The target is a bacterial NIF system FeS cluster assembly NifU N-terminal domain-containing protein.

Target sequence: MVHKFQTYGKKERMGYPVMQESSDILMGTVREYAEAEKEEVYGEKLFDLNREPTLMGRMENPTSSGIITGHCGETMEIYLRIEGERIEEISFFSDGCASSLACGSVAAELARGKNIDDAAAIEGDTILMVLKGLTEEETHCAYLAAEALHAAIHNWMLRQ

Starting minibinder sequence: DRLLRFYAGRFRRFYLRERARRGPGNVDPEELIREFMAQQAPALAPHFTPEELLRAFREVVAAA

Predicted complex (target, then binder):
Amino acid sequence: MVHKFQTYGKKERMGYPVMQESSDILMGTVREYAEAEKEEVYGEKLFDLNREPTLMGRMENPTSSGIITGHCGETMEIYLRIEGERIEEISFFSDGCASSLACGSVAAELARGKNIDDAAAIEGDTILMVLKGLTEEETHCAYLAAEALHAAIHNWMLRQ
Amino acid sequence: DRLLRFYAGRFRRFYLRERARRGPGNVDPEELIREFMAQQAPALAPHFTPEELLRAFREVVAAA
Repeated sequence: MVHKFQTYGKKERMGYPVMQESSDILMGTVREYAEAEKEEVYGEKLFDLNREPTLMGRMENPTSSGIITGHCGETMEIYLRIEGERIEEISFFSDGCASSLACGSVAAELARGKNIDDAAAIEGDTILMVLKGLTEEETHCAYLAAEALHAAIHNWMLRQ
Repeated sequence: DRLLRFYAGRFRRFYLRERARRGPGNVDPEELIREFMAQQAPALAPHFTPEELLRAFREVVAAA
């Protein structure tokens, strides 16, 4: 019988640290597993800097586009063809380095075929979860690609 | 309406990220919404007030 945790008869005496710690550990474990499951789903399409970029190119006559220039001076362009609120075609173009091309490619691959609402959930952190090999200094490329995607979605919504 | 919902989703993800970083008891949506609008998405200020976006955020959270 665990008398030390029950001898005082109050829920908050000593904060029942074992129970609260167990609850926090359980909550953290569930959250950690949920994050790992997200990574596994995206990780089956794991990308790295050694892959040639896919979906690179400027789109003729897009439904919408987003163009963002970062502090580094690099520009990320994302082009969308949207039908029935689904991204039927997507491409990107960047004048940046290999990390920028990889991030643009990942953003486009993740967004391709998604409805706008699902594509809108793609953030810089999403790209970082599936693209290995970026240095800390290079992580801005993931956020730049996500911002370009969001700008394209923003511009599409303004015209509706 | 559609654009408002789009940014409510973006704020929700920002909020959850800050909640994970700072701890669940250390984040206040009313304070974070102003940070989000001032720092993360300043371009949306002509379209919405912080209160409109916060209301939309709460609807997104309730639907989840």

All structures and binding outcomes described here are computed predictions, not measurements.

The binder's Gln39, in helix 2, has no lasting contact with the target. What does Gln39Arg do?

The modelled interface is about as good as before, so the starting design remains the running best. The binder shifts and Arg39 forms a salt bridge with the target's Glu147, but this added charge pair brings no clear benefit.

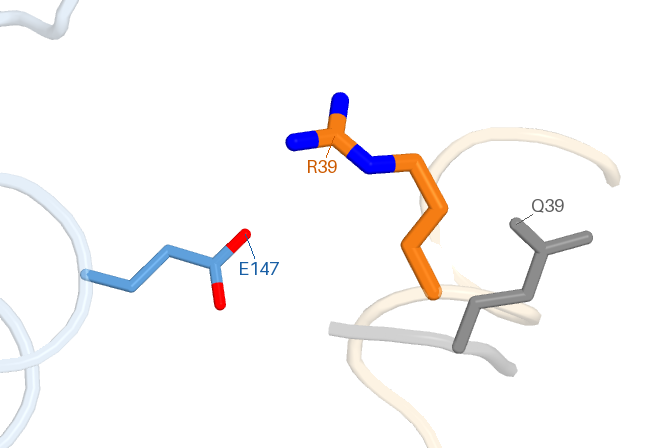
Gln39Arg beside the target's Glu147, with the old side chain in gray, the new one in orange and target residues in blue. Dashes in these pictures mark polar contacts in a single prediction; the text follows the consensus of the predictions, so the two can differ.

In helix 1, the binder's Arg17 forms a salt bridge with the target's Asp125. How does Arg17Val fare?

The modelled interface deteriorates, and the substitution is dropped. The variant cannot be placed reliably on the target, so its contacts are unknown. Valine may be too short to reach the surface around Asp125.

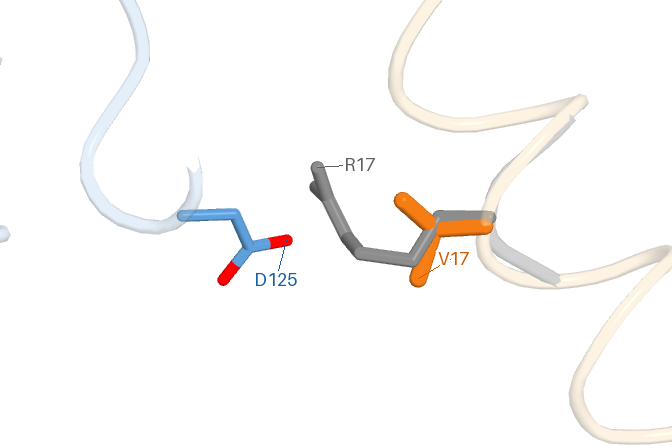
Arg17Val laid onto the earlier pose, with the target's Asp125.

Arg19, also in the binder's first helix, makes no consistent target contact. What follows from Arg19Lys?

This step leaves the modelled interface at much the same quality and is not kept. Although the binder adopts a different pose, Lys19 finds no steady partner either, which suggests that either positive side chain serves here.

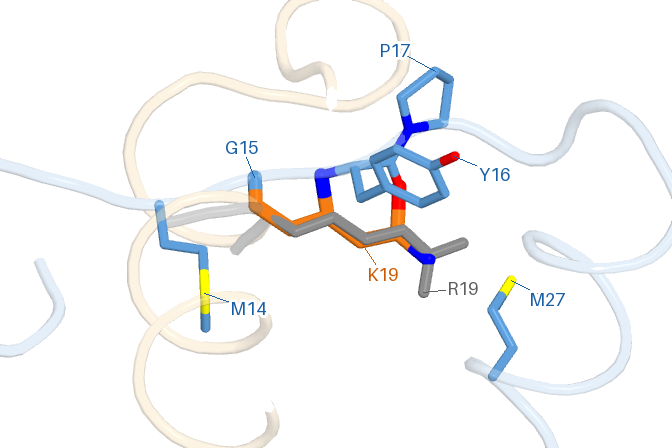
Arg19Lys with the target's Met14, Gly15, Tyr16, Pro17 and Met27, the old binder laid onto the new pose.

The binder's Phe6, in helix 1, rests against the target's Ala120, His150, Ile153, His154 and Met157. What happens with Phe6Leu?

Leucine makes the modelled interface deteriorate, so Phe6 stays. No dependable pose emerges. Leucine is hydrophobic too, but it probably cannot cover this patch as a broad, flat ring does.

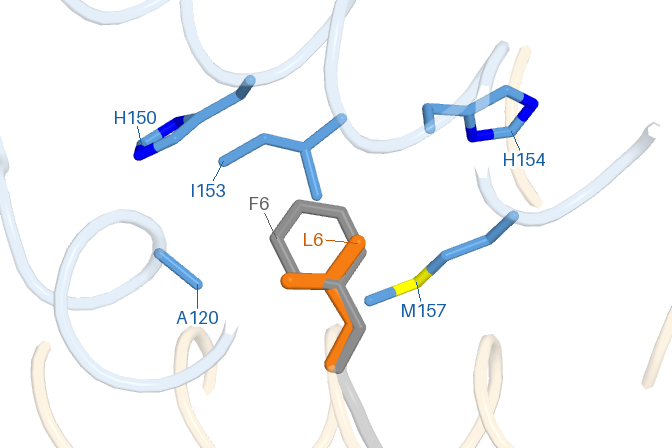
Phe6Leu laid onto the earlier pose, with the target's Ala120, His150, Ile153, His154 and Met157.

Gln40, in the binder's second helix, lacks a steady target partner. What is the effect of Gln40Tyr?

The modelled interface improves, and this variant becomes the running best. Tyr40 lies against the target's Glu147 and hydrogen-bonds to it, while in the shifted pose the binder's Arg10 gains a salt bridge with the target's Glu123. Tyrosine plausibly suits the site by combining a packing surface with a hydroxyl for the carboxylate.

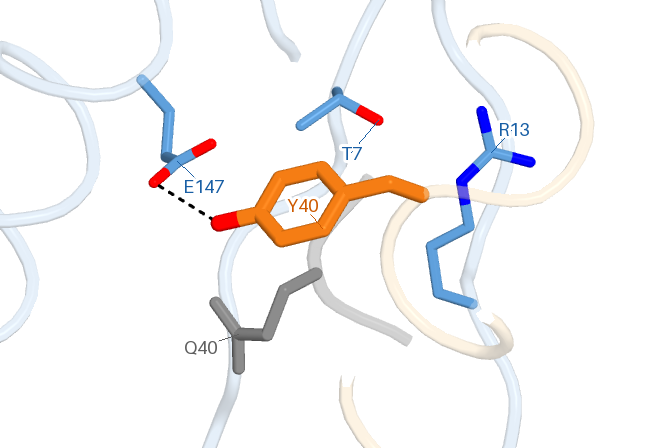
Gln40Tyr with the target's Thr7, Arg13 and Glu147, the old binder laid onto the new pose.

Further along helix 2, the binder's Pro42 has no sustained target contact. Where does Pro42Glu lead?

It leads to a large improvement in the modelled interface and is carried forward with Tyr40. The pose shifts, yet Glu42 has no steady partner either, so its contacts do not explain the gain. Replacing proline, which lacks a backbone amide hydrogen, may stabilize the helix.

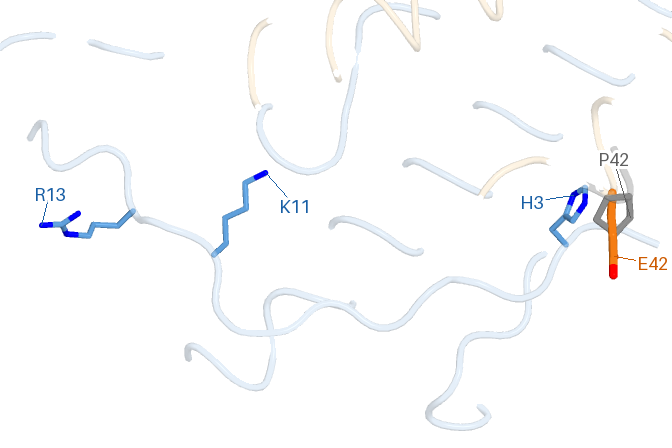
Pro42Glu with the target's His3, Lys11 and Arg13.

The binder's Arg10, in helix 1, now forms salt bridges with the target's Glu123 and Glu147, and meets its His150 through packing and a hydrogen bond. What does Arg10Val do?

The modelled interface deteriorates sharply, and Arg10 is retained. Val10 still touches His150 but makes none of the polar contacts. As the binder shifts, its Phe6 leaves the target's His154 and its Tyr40 loses the hydrogen bond to Glu147. The long, charged arginine seems to hold neighboring contacts in place as well as making its own.

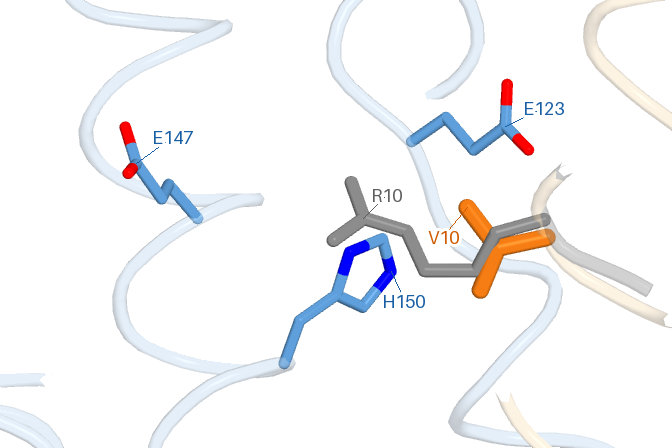
Arg10Val with the target's Glu123, Glu147 and His150.

Near the start of helix 1, the binder's Leu3 leans on the target's His154 and Met157. How does Leu3Val compare?

With valine the modelled interface deteriorates, so the running best stands. The pose moves, and Val3 reaches only Met157. Leucine's extra length probably lets it span the gap to His154.

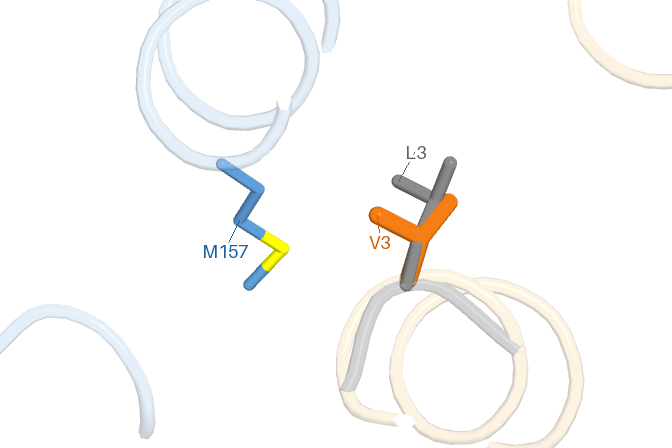
Leu3Val with the target's Met157, the old binder laid onto the new pose.

The binder's Tyr7, in helix 1, sits against the target's His154 and hydrogen-bonds to it. What comes of Tyr7Gln?

A large deterioration of the modelled interface rules out this substitution. No trustworthy placement is found for the variant. Glutamine can form hydrogen bonds, so the missing aromatic ring is a likely cause.

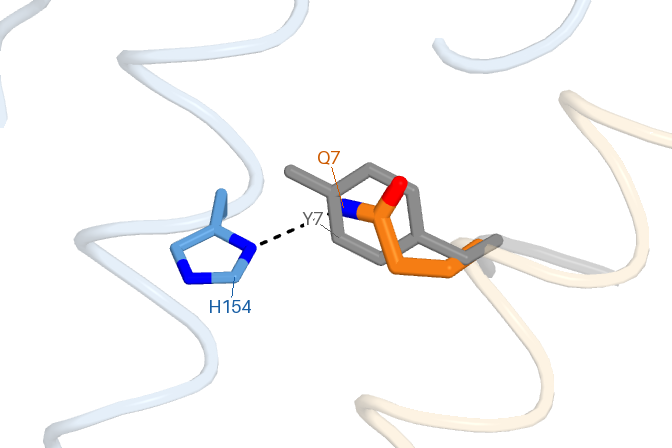
Tyr7Gln with the target's His154.

What if the same tyrosine, with its packing and hydrogen bond to the target's His154, undergoes Tyr7Ala?

Again the modelled interface deteriorates greatly, and Tyr7 stays. The binder's position is uncertain, but a methyl group presumably replaces neither the ring's surface nor its hydroxyl.

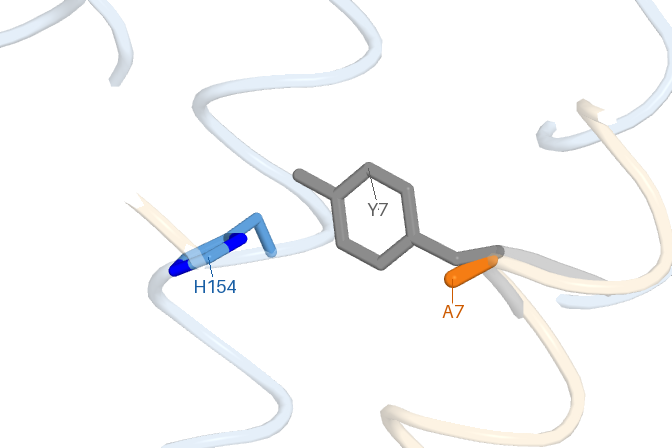
Tyr7Ala laid onto the earlier pose, with the target's His154.

The binder's Arg17 still pairs with the target's Asp125. What does Arg17Met bring?

The modelled interface holds roughly level, and the running best keeps arginine. In a shifted pose, Met17 nestles against the target's Leu26 and Asp125. Alongside the valine result, this suggests that reach matters more than charge here, although the two substitutions are made on different backgrounds.

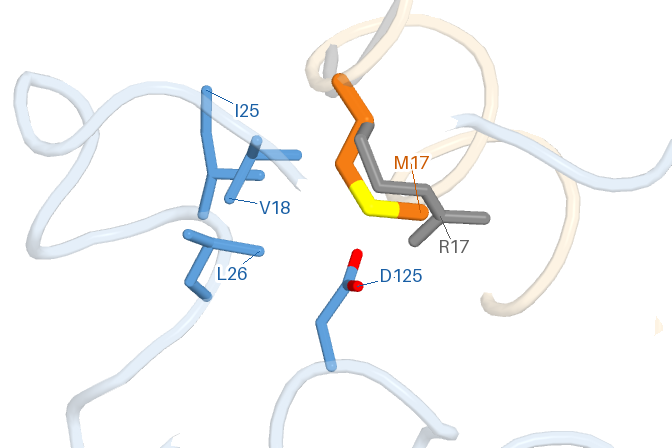
Arg17Met with the target's Val18, Ile25, Leu26 and Asp125, the old binder laid onto the new pose.

In helix 1, the binder's Arg13 hydrogen-bonds to the backbone of the target's Ala120, touches its Ala121 and forms a salt bridge with its Glu123. How does Arg13Val turn out?

The modelled interface deteriorates severely, and the variant is set aside. It has no reliable pose to inspect. A short, nonpolar side chain can bond to neither a backbone carbonyl nor a carboxylate, which probably accounts for the loss.

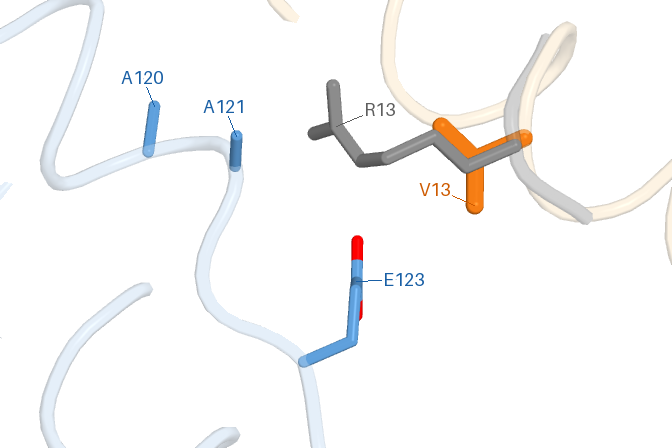
Arg13Val laid onto the earlier pose, with the target's Ala120, Ala121 and Glu123.

The binder's Tyr7 remains packed against and hydrogen-bonded to the target's His154. What happens with Tyr7Lys?

This step makes the modelled interface deteriorate steeply and is discarded. The pose shifts, but Lys7 keeps both kinds of contact with His154, so contacts alone do not explain the result. Glutamine, alanine and lysine all lack tyrosine's rigid ring, which may be what this position needs.

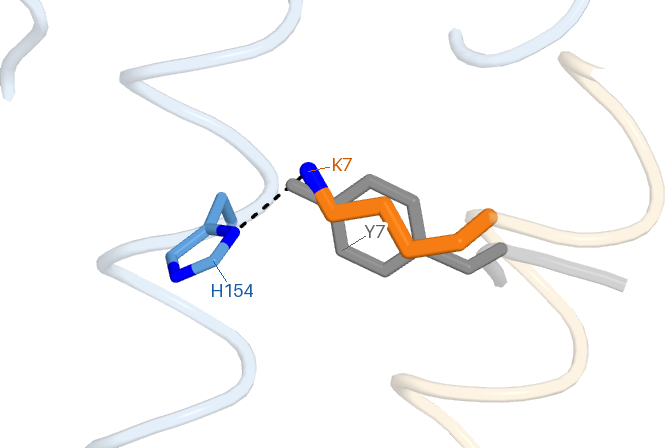
Tyr7Lys with the target's His154.

Back in helix 2, the binder's Gln39 still has no regular target partner. What is the result of Gln39Val?

The modelled interface neither improves nor deteriorates appreciably, and Gln39 is kept. Val39 meets the target's Ile25 as the binder shifts. Since arginine also makes little difference, the position appears tolerant.

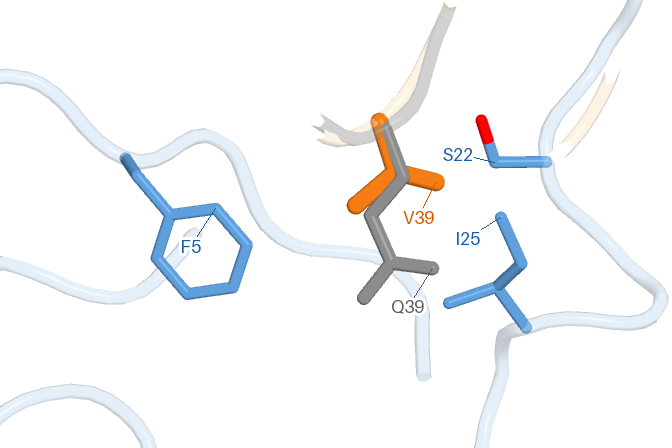
Gln39Val with the target's Phe5, Ser22 and Ile25, the old binder laid onto the new pose.

The binder's Phe6 continues to cover the target's Ala120, His150, Ile153, His154 and Met157. How does Phe6Gln fare?

The modelled interface deteriorates by a wide margin, leaving the running best unchanged. In the shifted pose Gln6 touches only Met157, and new packing between the binder's Arg2 and the target's Glu85 does not compensate. Together with the leucine result, this points to a need for a large aromatic surface.

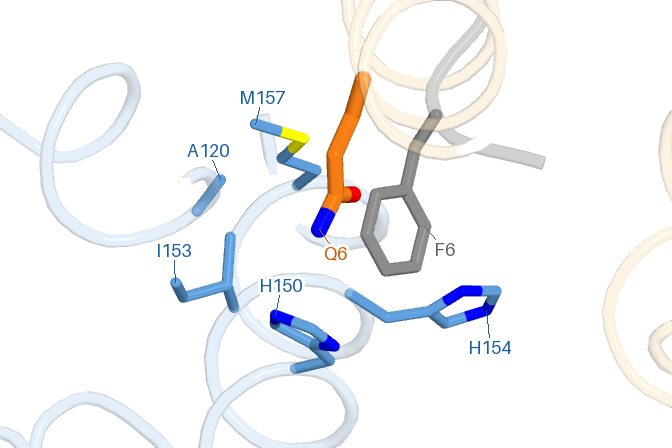
Phe6Gln with the target's Ala120, His150, Ile153, His154 and Met157.

Ala43, in the binder's second helix, only grazes the target's His154. What does Ala43Phe do?

The modelled interface improves, and Phe43 joins the running best. With a shift in pose, the ring settles against the target's Ala151 and His154. It likely fills space that alanine leaves open along this target helix.

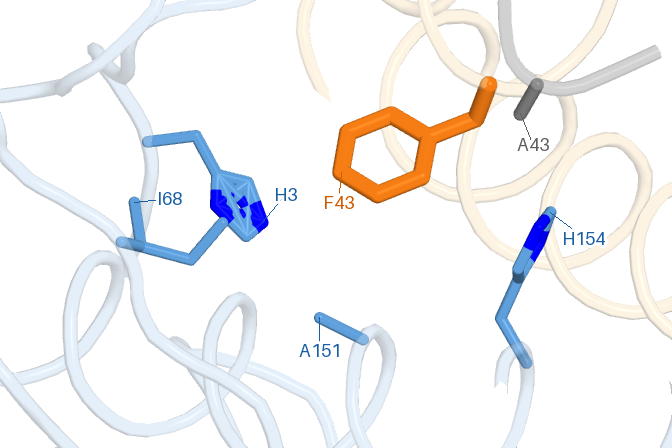
Ala43Phe with the target's His3, Ile68, Ala151 and His154.

The best design overall carries Gln40Tyr/Pro42Glu/Ala43Phe. Its interface is modelled with confidence and improves greatly on that of the starting design.

Final sequence: DRLLRFYAGRFRRFYLRERARRGPGNVDPEELIREFMAQYAEFLAPHFTPEELLRAFREVVAAA

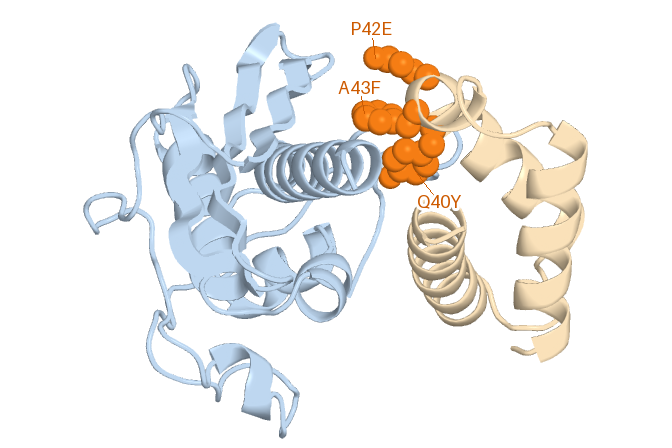
The whole final complex, with the target in pale blue, the binder in pale orange and the side chains that differ from the start as orange spheres.

For this target, the predictions favor a binder whose first helix presents both aromatic and positively charged side chains. The binder's Phe6 and Tyr7, supported by Leu3, cover the patch around the target's His154 and Met157. Its Arg10 and Arg13 engage the target's Glu123, with Arg10 also reaching Glu147 and His150. Binder position 17 appears to need length, accepting arginine or methionine. The binder's Arg2 pairs with the target's Glu85 and Asp117, and its His47 touches the target's Leu158, but neither position is tested.

On the binder's second helix, the predictions favor tyrosine at 40 facing the target's Glu147, phenylalanine at 43 against its Ala151 and His154, and glutamate over proline at 42. Binder positions 19 and 39 tolerate the substitutions tried. The predictions weigh against removing the rings at 6 and 7, even when a replacement keeps similar contacts, and against shortening positions 3, 10, 13 or 17 to valine.